The target was a DUF4325 domain-containing protein from an unclassified Methanosarcinaceae organism, possibly a single domain of it: MNKLNVRQIVNDGMGVMSTDGKKVYAEIKREIEKNGKAIVSFKDFEIVTGNFLNGIVWKFPEDFNGKNINDLIEFVDISDGNRKLICSALRDAELCYRYPKEYEEIMNQFWEEFY

The starting design was a 75-residue minibinder: SEDINKILKEQLFSILAYAYTVEHTKKTLRIIIRQLKTVLKQLEDNNGPKETIDDAKGGVLEYVRKYESKFGEKF

Predicted structure:
Amino acid sequence: MNKLNVRQIVNDGMGVMSTDGKKVYAEIKREIEKNGKAIVSFKDFEIVTGNFLNGIVWKFPEDFNGKNINDLIEFVDISDGNRKLICSALRDAELCYRYPKEYEEIMNQFWEEFY
Amino acid sequence: SEDINKILKEQLFSILAYAYTVEHTKKTLRIIIRQLKTVLKQLEDNNGPKETIDDAKGGVLEYVRKYESKFGEKF
């Protein structure tokens, strides 16, 4: 079972944009399909944003039919703070997958006030 | 001439990376959100790529949520 190294996949020490997060997800999905589980290391990878983490987890509920991420992905070498950010990103992804109309209504209300 | 949307994407990247590292006070969060709002508007005005616009929107949402959570008041 290979340990996926986020720094190597992104070819950078920081994850800022969603496109880099999607690169990480592509490797995670491949590893789950091949070996039933992915181990993902954040060693030497300090900066992560909400956009990056959304790129990693946004498609997980759809692609794995709402399976528990903890059964399929293990995140290692990650700070407690960044682990909490991943959990928050996954919660949003699951809400959008399960309740897309309600999620859209909340986002539309937010942007209506913003504009 | 230079592709304005590439410049805007680089600005978005810089704002988000900076925002991760600085101390989050009312002042710094307001500055971050204002900077993100400005880049978002510029991307929209220049028909920027949807993925970049979505990243700018994601940044605004992230830091508005942080402001409201940290200070218990609407931004």

The site combined a loop-rich patch on the target, around Met14, Val16, Met17 and Ile47 to Asn51, with a helical surface bearing Met107, Phe110, Trp111 and Phe114. The binder's first helix lay along the loops, its second reached the aromatic residues, and its third spanned both regions. All structures and binding effects described here were computed, not measured. Each candidate was built from the best design so far, called the template, and compared with it.

On a first pass, Tyr18→Asp seemed to improve predicted binding. Neither side chain at this position in the binder's first helix kept a steady contact with the target. Nearby, binder Tyr20 gained a hydrogen bond to target Glu46, so the benefit may have been indirect, perhaps through a small adjustment of the helix. Asp18 entered the template.

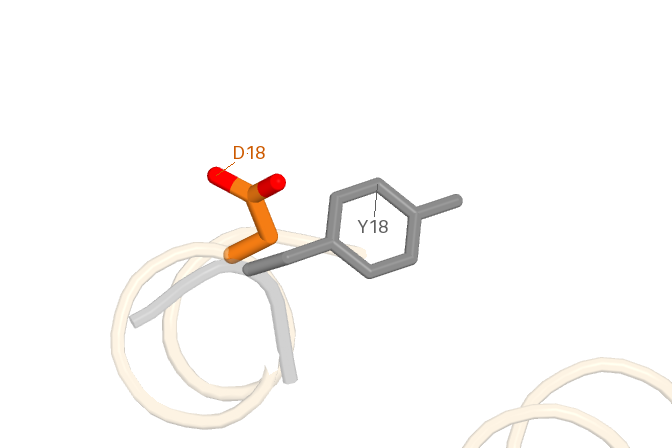
Binder Tyr18→Asp, with the old side chain gray and the new one orange; target residues, blue in these close-ups, are too distant to appear here. Each close-up shows one of several predicted models, with close polar atoms joined by dashes; the description keeps to bonds found in a majority of the models.

Glu62→Gln gave what was likely a poorer binder than the template in the prediction. From the third helix, both glutamate and glutamine hydrogen-bonded to the backbone of target Gly50. The substitution removed a negative charge while preserving size and contact, so the contacts did not explain the decline. Glu62 stayed.

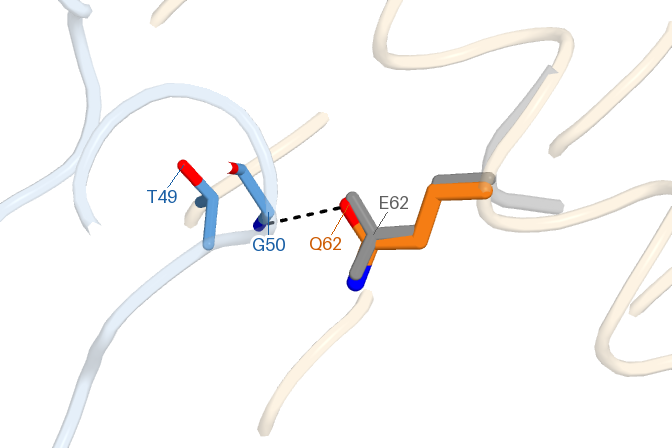
Binder Glu62→Gln beside target Thr49 and Gly50.

In this binder, Leu40→Met, Glu51→Asp, Glu62→Lys and Val64→Leu together sharply reduced predicted binding. The candidate could not be placed reliably on the target, leaving only the old contacts to reason from. Binder Leu40 and Val64 had rested against target Trp111 and Phe110, respectively. Binder Glu51 had touched target Thr19 and formed a salt bridge with Lys22, while binder Glu62 had bonded to target Gly50. A shorter acid, a reversed charge or reshaped hydrophobic side chains could each have disturbed the fit, and the set was discarded with no single cause identified.

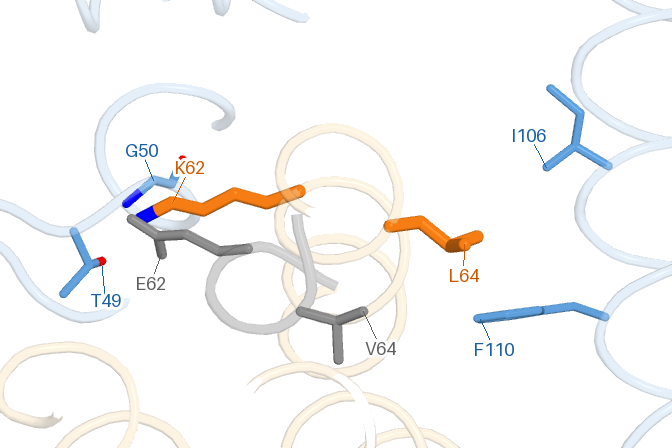
Binder Glu62→Lys and Val64→Leu with target Thr49, Gly50, Ile106 and Phe110.

Val60→Ile appeared to help binding in the model. Valine in the binder's third helix had met target Phe110, Trp111 and Phe114. Isoleucine kept Trp111 and Phe114 but lost Phe110, and binder Leu40 also lost its contact with Trp111. Isoleucine retains valine's branching and adds a carbon, so it may have filled the space beside the rings more snugly, although the contacts alone did not show a gain. Ile60 was carried forward.

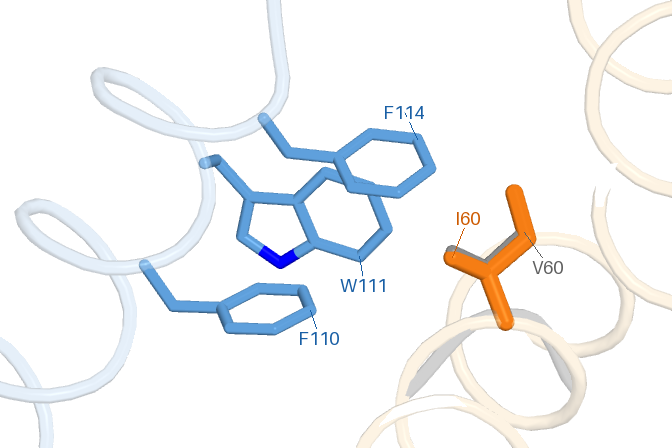
Binder Val60→Ile among target Phe110, Trp111 and Phe114.

With Phe13→Gln, Thr21→Val, Lys57→Leu and Arg65→Ala, the candidate was predicted to be a far poorer binder than the template. No dependable binding arrangement emerged. In the template, binder Phe13 had covered target Met14, Val16 and Met17, and binder Thr21 had touched target Ile47. On the third helix, Lys57 had leaned on target Trp111, and Arg65 had paired with target Asp92. Making a hydrophobic contact polar and removing a salt bridge were both plausible costs, but their effects could not be separated. None of the substitutions was kept.

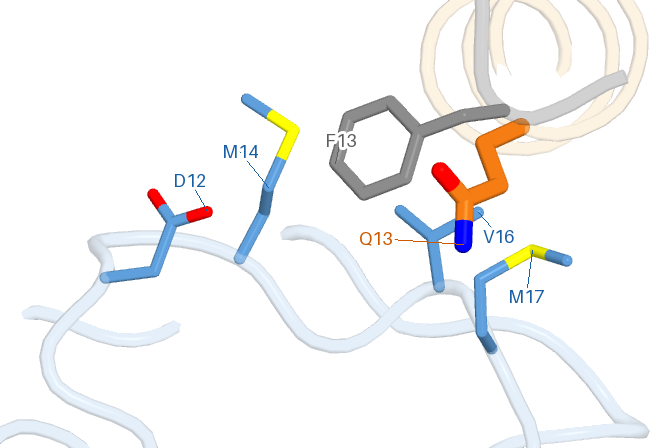
Binder Phe13→Gln, overlaid on the earlier design's pose, with target Asp12, Met14, Val16 and Met17.

Leu61→Lys on its own severely weakened computed binding. Leucine in the binder's third helix had nestled against target Met107 and Phe110, whereas the lysine candidate had no trustworthy placement. Bringing a charged amine onto this nonpolar surface probably cost it hydration without supplying a partner. The template retained Leu61.

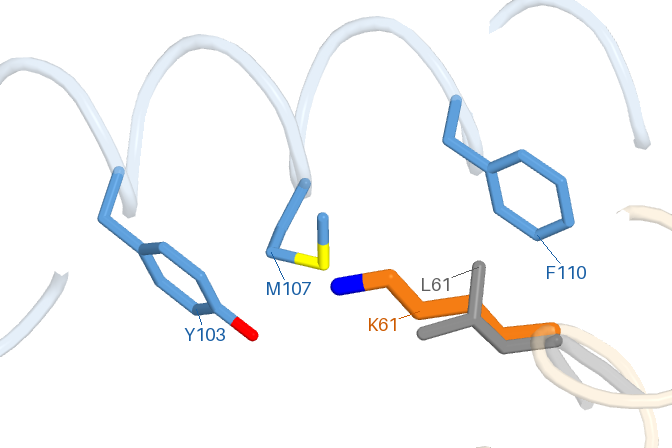
Binder Leu61→Lys, overlaid on the earlier design's pose, near target Tyr103, Met107 and Phe110.

Another pass at Glu62→Gln, now with Ile60 in the binder, seemed to hurt predicted binding. The hydrogen bond to the backbone of target Gly50 again survived. The repeat suggested a preference for glutamate in these templates, possibly electrostatic, that the bond itself did not account for. Glu62 remained.

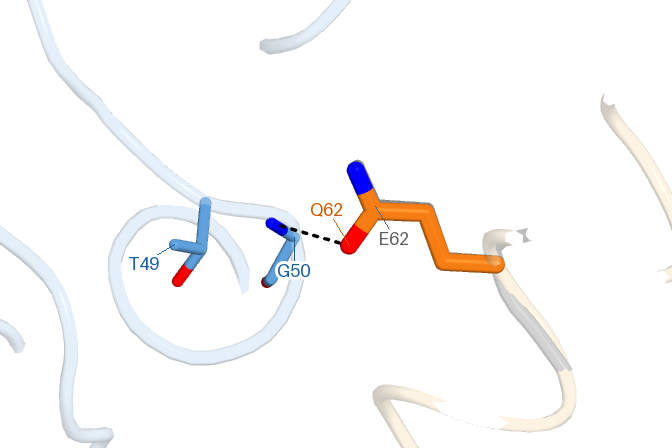
Binder Glu62→Gln next to target Thr49 and Gly50.

Lys37→Glu, Leu61→Glu, Glu62→Ala and Arg65→Tyr made a binder that was likely much poorer than the template, by computation. Its position on the target was unresolved. Binder Lys37, in the second helix, had lain against target Phe114. The other substitutions put an acid where leucine had met target Met107 and Phe110, removed the side chain that bonded to target Gly50, and took away the positive partner of target Asp92. The result was consistent with binder position 61 tolerating charge badly, without isolating that effect. The set was dropped.

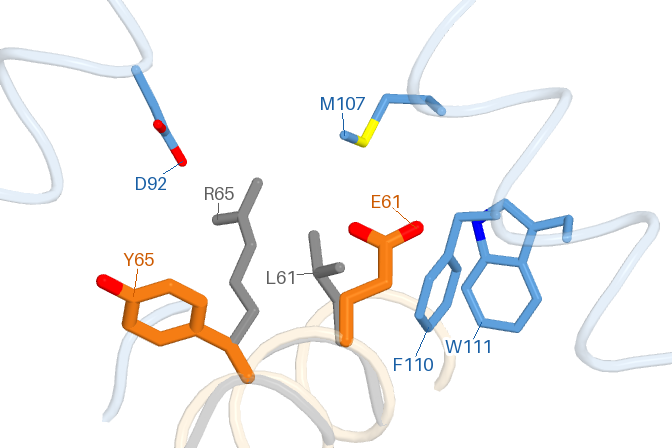
Binder Arg65→Tyr and Leu61→Glu, overlaid on the earlier design's pose, with target Asp92, Met107, Phe110 and Trp111.

In this binder, Lys57→Gln greatly reduced predicted binding. Lysine had lain against target Trp111, while glutamine found no lasting partner. On the first helix, binder Tyr20 also lost its packing with target Glu46 and its hydrogen bond to Asn82. Lysine offers an aromatic ring both a long hydrocarbon stem and a positive charge, and the shorter, neutral glutamine probably replaced neither adequately. Lys57 was preserved.

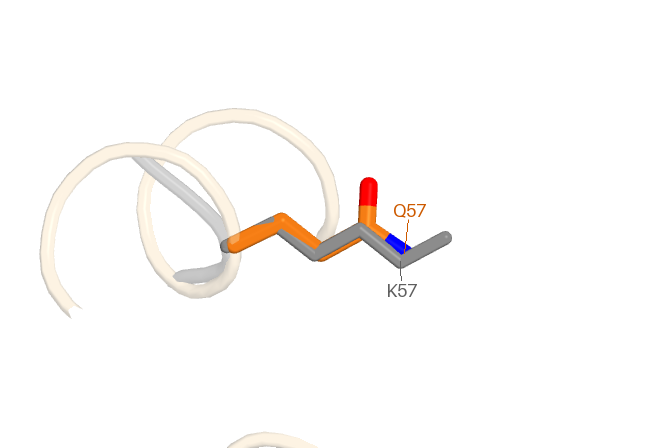
Binder Lys57→Gln, with the old binder overlaid on the new pose and no target residue near enough to draw.

Taken together, Phe13→Leu, Glu62→Asp, Lys74→Met and Phe75→Asp seemed to do substantial harm to modelled binding. Binder Leu13 reached only target Met17, giving up Met14 and Val16, and the shortened Asp62 merely grazed target Gly50 and Asn51. In the binder's tail, Met74 lost the salt bridge to target Glu113, and Asp75 lost the contact phenylalanine had made with target Phe114. Binder Tyr20 also shed contacts with target Glu46 and Asn82. The losses spanned both regions of the site, so no one substitution could be blamed, and the template stood.

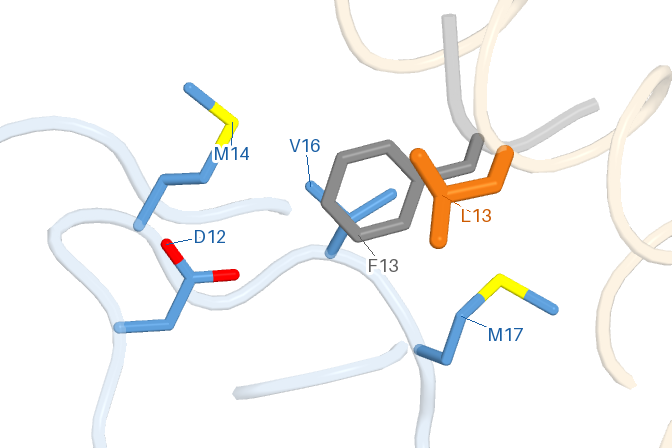
Binder Phe13→Leu with target Asp12, Met14, Val16 and Met17.

Phe13→Ile, Tyr20→Ala, Thr21→Gln and Glu62→Gln yielded a binder expected to be better than the template. Binder Ile13 held target Val16 and Met17 but released Met14. Binder Ala20 gave up tyrosine's hydrogen bonds to target Glu46 and Asn82 and only brushed Ile47 and Val48. Binder Gln21 maintained the contact with target Ile47, Gln62 kept the bond to target Gly50, and binder Ile60 came into contact with target Phe110.

Smaller side chains on the first helix may have let the whole binder settle more favorably, but no substitution could be credited individually. Gln62 had been unfavorable twice on its own, so here it was either outweighed or better suited to the new surroundings. All four entered the template.

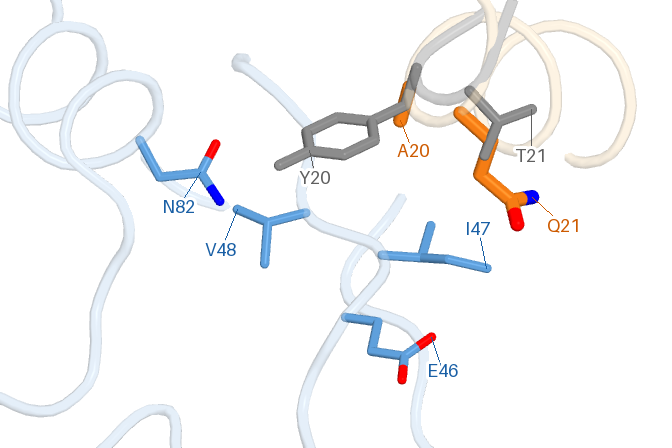
Binder Tyr20→Ala and Thr21→Gln with target Glu46, Ile47, Val48 and Asn82.

Val64→Ser lowered predicted binding. In the template's third helix, valine touched target Phe110 and Phe114. Serine kept only Phe110, and binder Ile33 lost its own contact with Phe114. The smaller, polar side chain probably left these rings less well covered and loosened the neighboring packing. Val64 stayed.

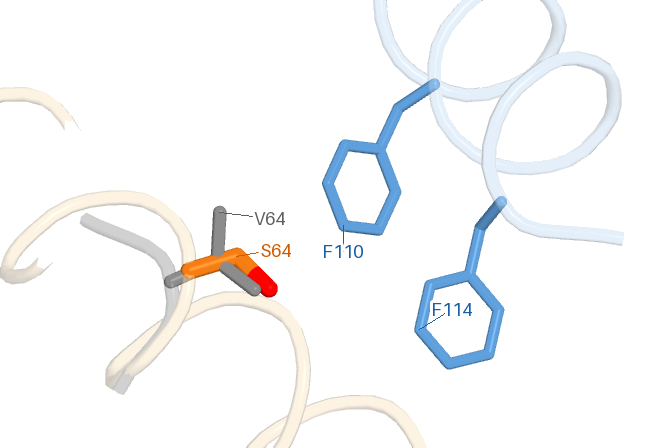
Binder Val64→Ser beside target Phe110 and Phe114.

Leu12→Met appeared very damaging to computed binding. Both side chains sat against target Met17 from the binder's first helix, so the contacts gave no account of such a large effect. Branched leucine may have provided a firmer fit than flexible methionine. Leu12 was retained.

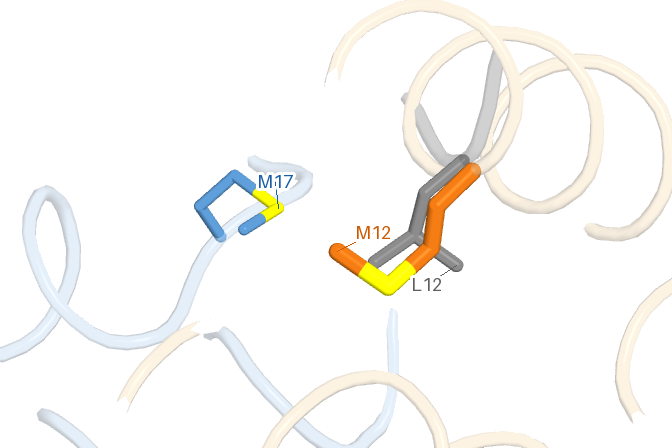
Binder Leu12→Met against target Met17.

With Leu61→Gln, the binder was predicted to be poorer than the template. Glutamine kept target Phe110 and touched Trp111, but lost Met107. The neutral amide still allowed a defined complex, unlike lysine in an earlier template, yet both results suggested that this surface preferred a hydrocarbon side chain. Leu61 remained in place.

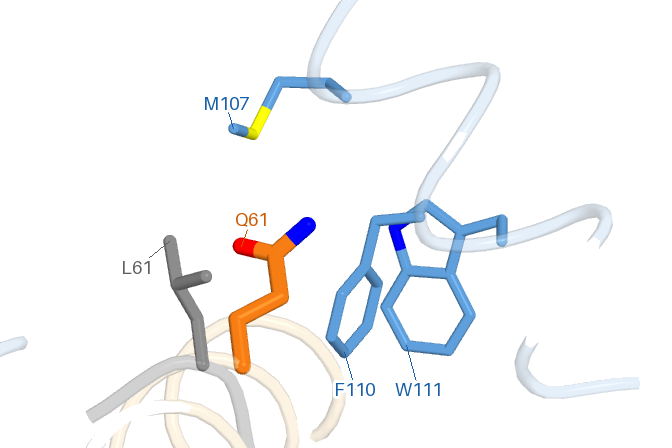
Binder Leu61→Gln with target Met107, Phe110 and Trp111.

In this binder, Lys9→Ser, Leu16→Met, Ala20→Met and Lys37→Asn cut predicted binding heavily. The model gave no credible docking for the candidate. Previously, binder Lys9 had met target Met17, binder Leu16 had met target Val16, and binder Lys37 had met target Phe114. Shortening the lysines may have removed useful packing, while the methionines may have fitted poorly against the target loops, where binder Ala20 had only skimmed Ile47 and Val48. These possibilities remained entangled, and the set was rejected.

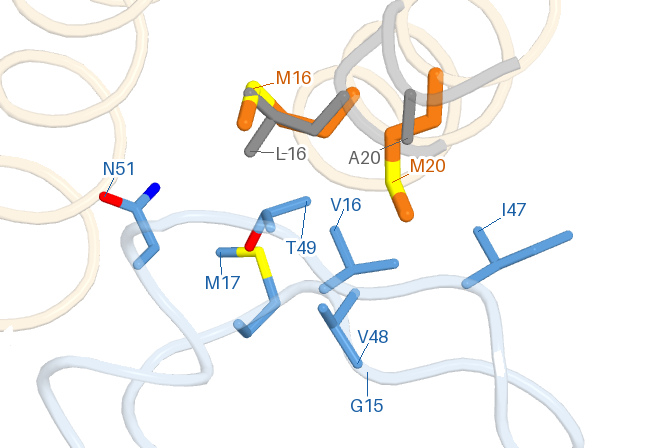
Binder Leu16→Met and Ala20→Met with target Gly15, Val16, Met17, Ile47, Val48, Thr49 and Asn51.

Asp55→Asn seemed to weaken binding in the prediction. From the third helix, aspartate had hydrogen-bonded to the side chain and backbone of target Ser18, while its own backbone bonded to target Asn51. Asparagine preserved those bonds and the contacts with target Met17 and Asn51, but no longer packed against Ser18. Binder Lys9 also lost target Met17. A charged carboxylate generally accepts hydrogen bonds more strongly than an amide, which may explain the preference. Asp55 was kept.

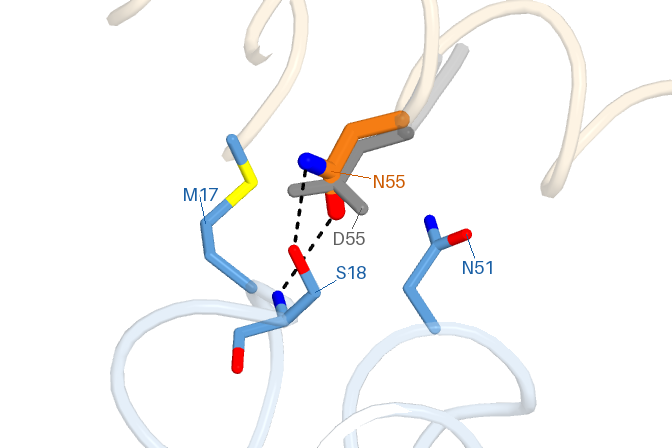
Binder Asp55→Asn with target Met17, Ser18 and Asn51.

Ala20→Gly left a binder expected to be far poorer than the template. Alanine had lightly touched target Ile47 and Val48, and glycine retained only a faint contact with Ile47. That small change hardly explained the size of the drop. Glycine favors helices much less than alanine or tyrosine does, so it may have destabilized the binder's first helix. Ala20 stayed.

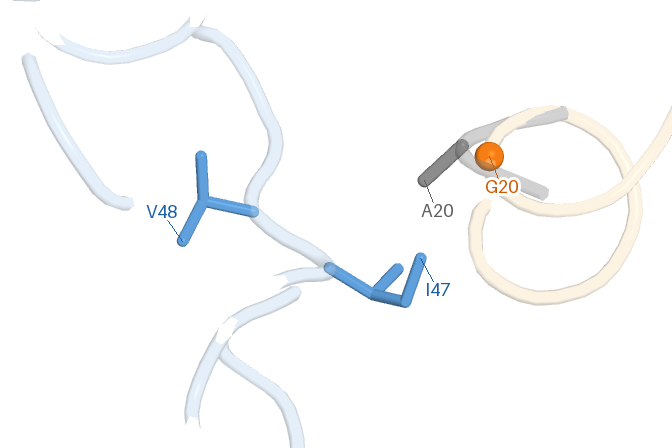
Binder Ala20→Gly near target Ile47 and Val48.

The best design overall carried Phe13→Ile, Tyr18→Asp, Tyr20→Ala, Thr21→Gln, Val60→Ile and Glu62→Gln. It was predicted to bind far better than the starting design, with a confidently modelled interface.

Its sequence was: SEDINKILKEQLISILADAAQVEHTKKTLRIIIRQLKTVLKQLEDNNGPKETIDDAKGGILQYVRKYESKFGEKF

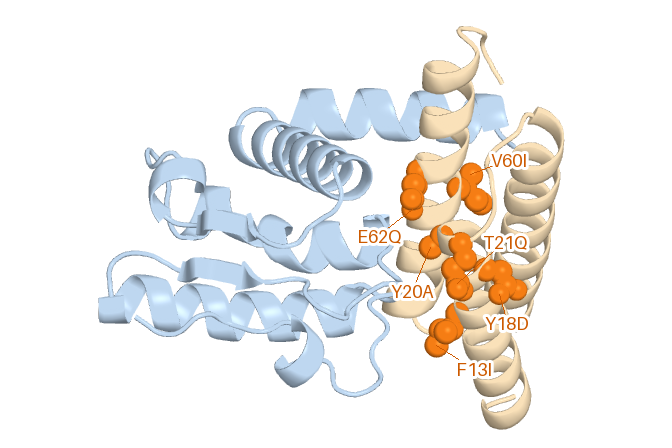
The final complex, with the target pale blue, the binder pale orange and side chains that differ from the start shown as orange spheres.

The predictions favored nonpolar coverage of target Met107, Phe110, Trp111 and Phe114 by binder Ile60, Leu61 and Val64, with the long, positive Lys57 against Trp111 and with Ile33 and Lys37 beside Phe114. At the target loops, they favored binder Leu12 against Met17 and Asp55 bonded to Ser18. Binder Lys9, Ile13, Leu16 and Gln21 completed the packing there, while binder Arg65 and Lys74 paired with target Asp92 and Glu113, though none of these was tested alone. Away from direct contact, aspartate was preferred to tyrosine at binder position 18.

The predictions argued against polar or charged residues at binder position 61, serine at 64, neutral amides at 55 and 57, methionine at 12 and glycine at 20. At binder position 62, both glutamate and glutamine reached the backbone of target Gly50, but direct comparisons favored glutamate, and glutamine appeared in an improved design only alongside the substitutions in the first helix.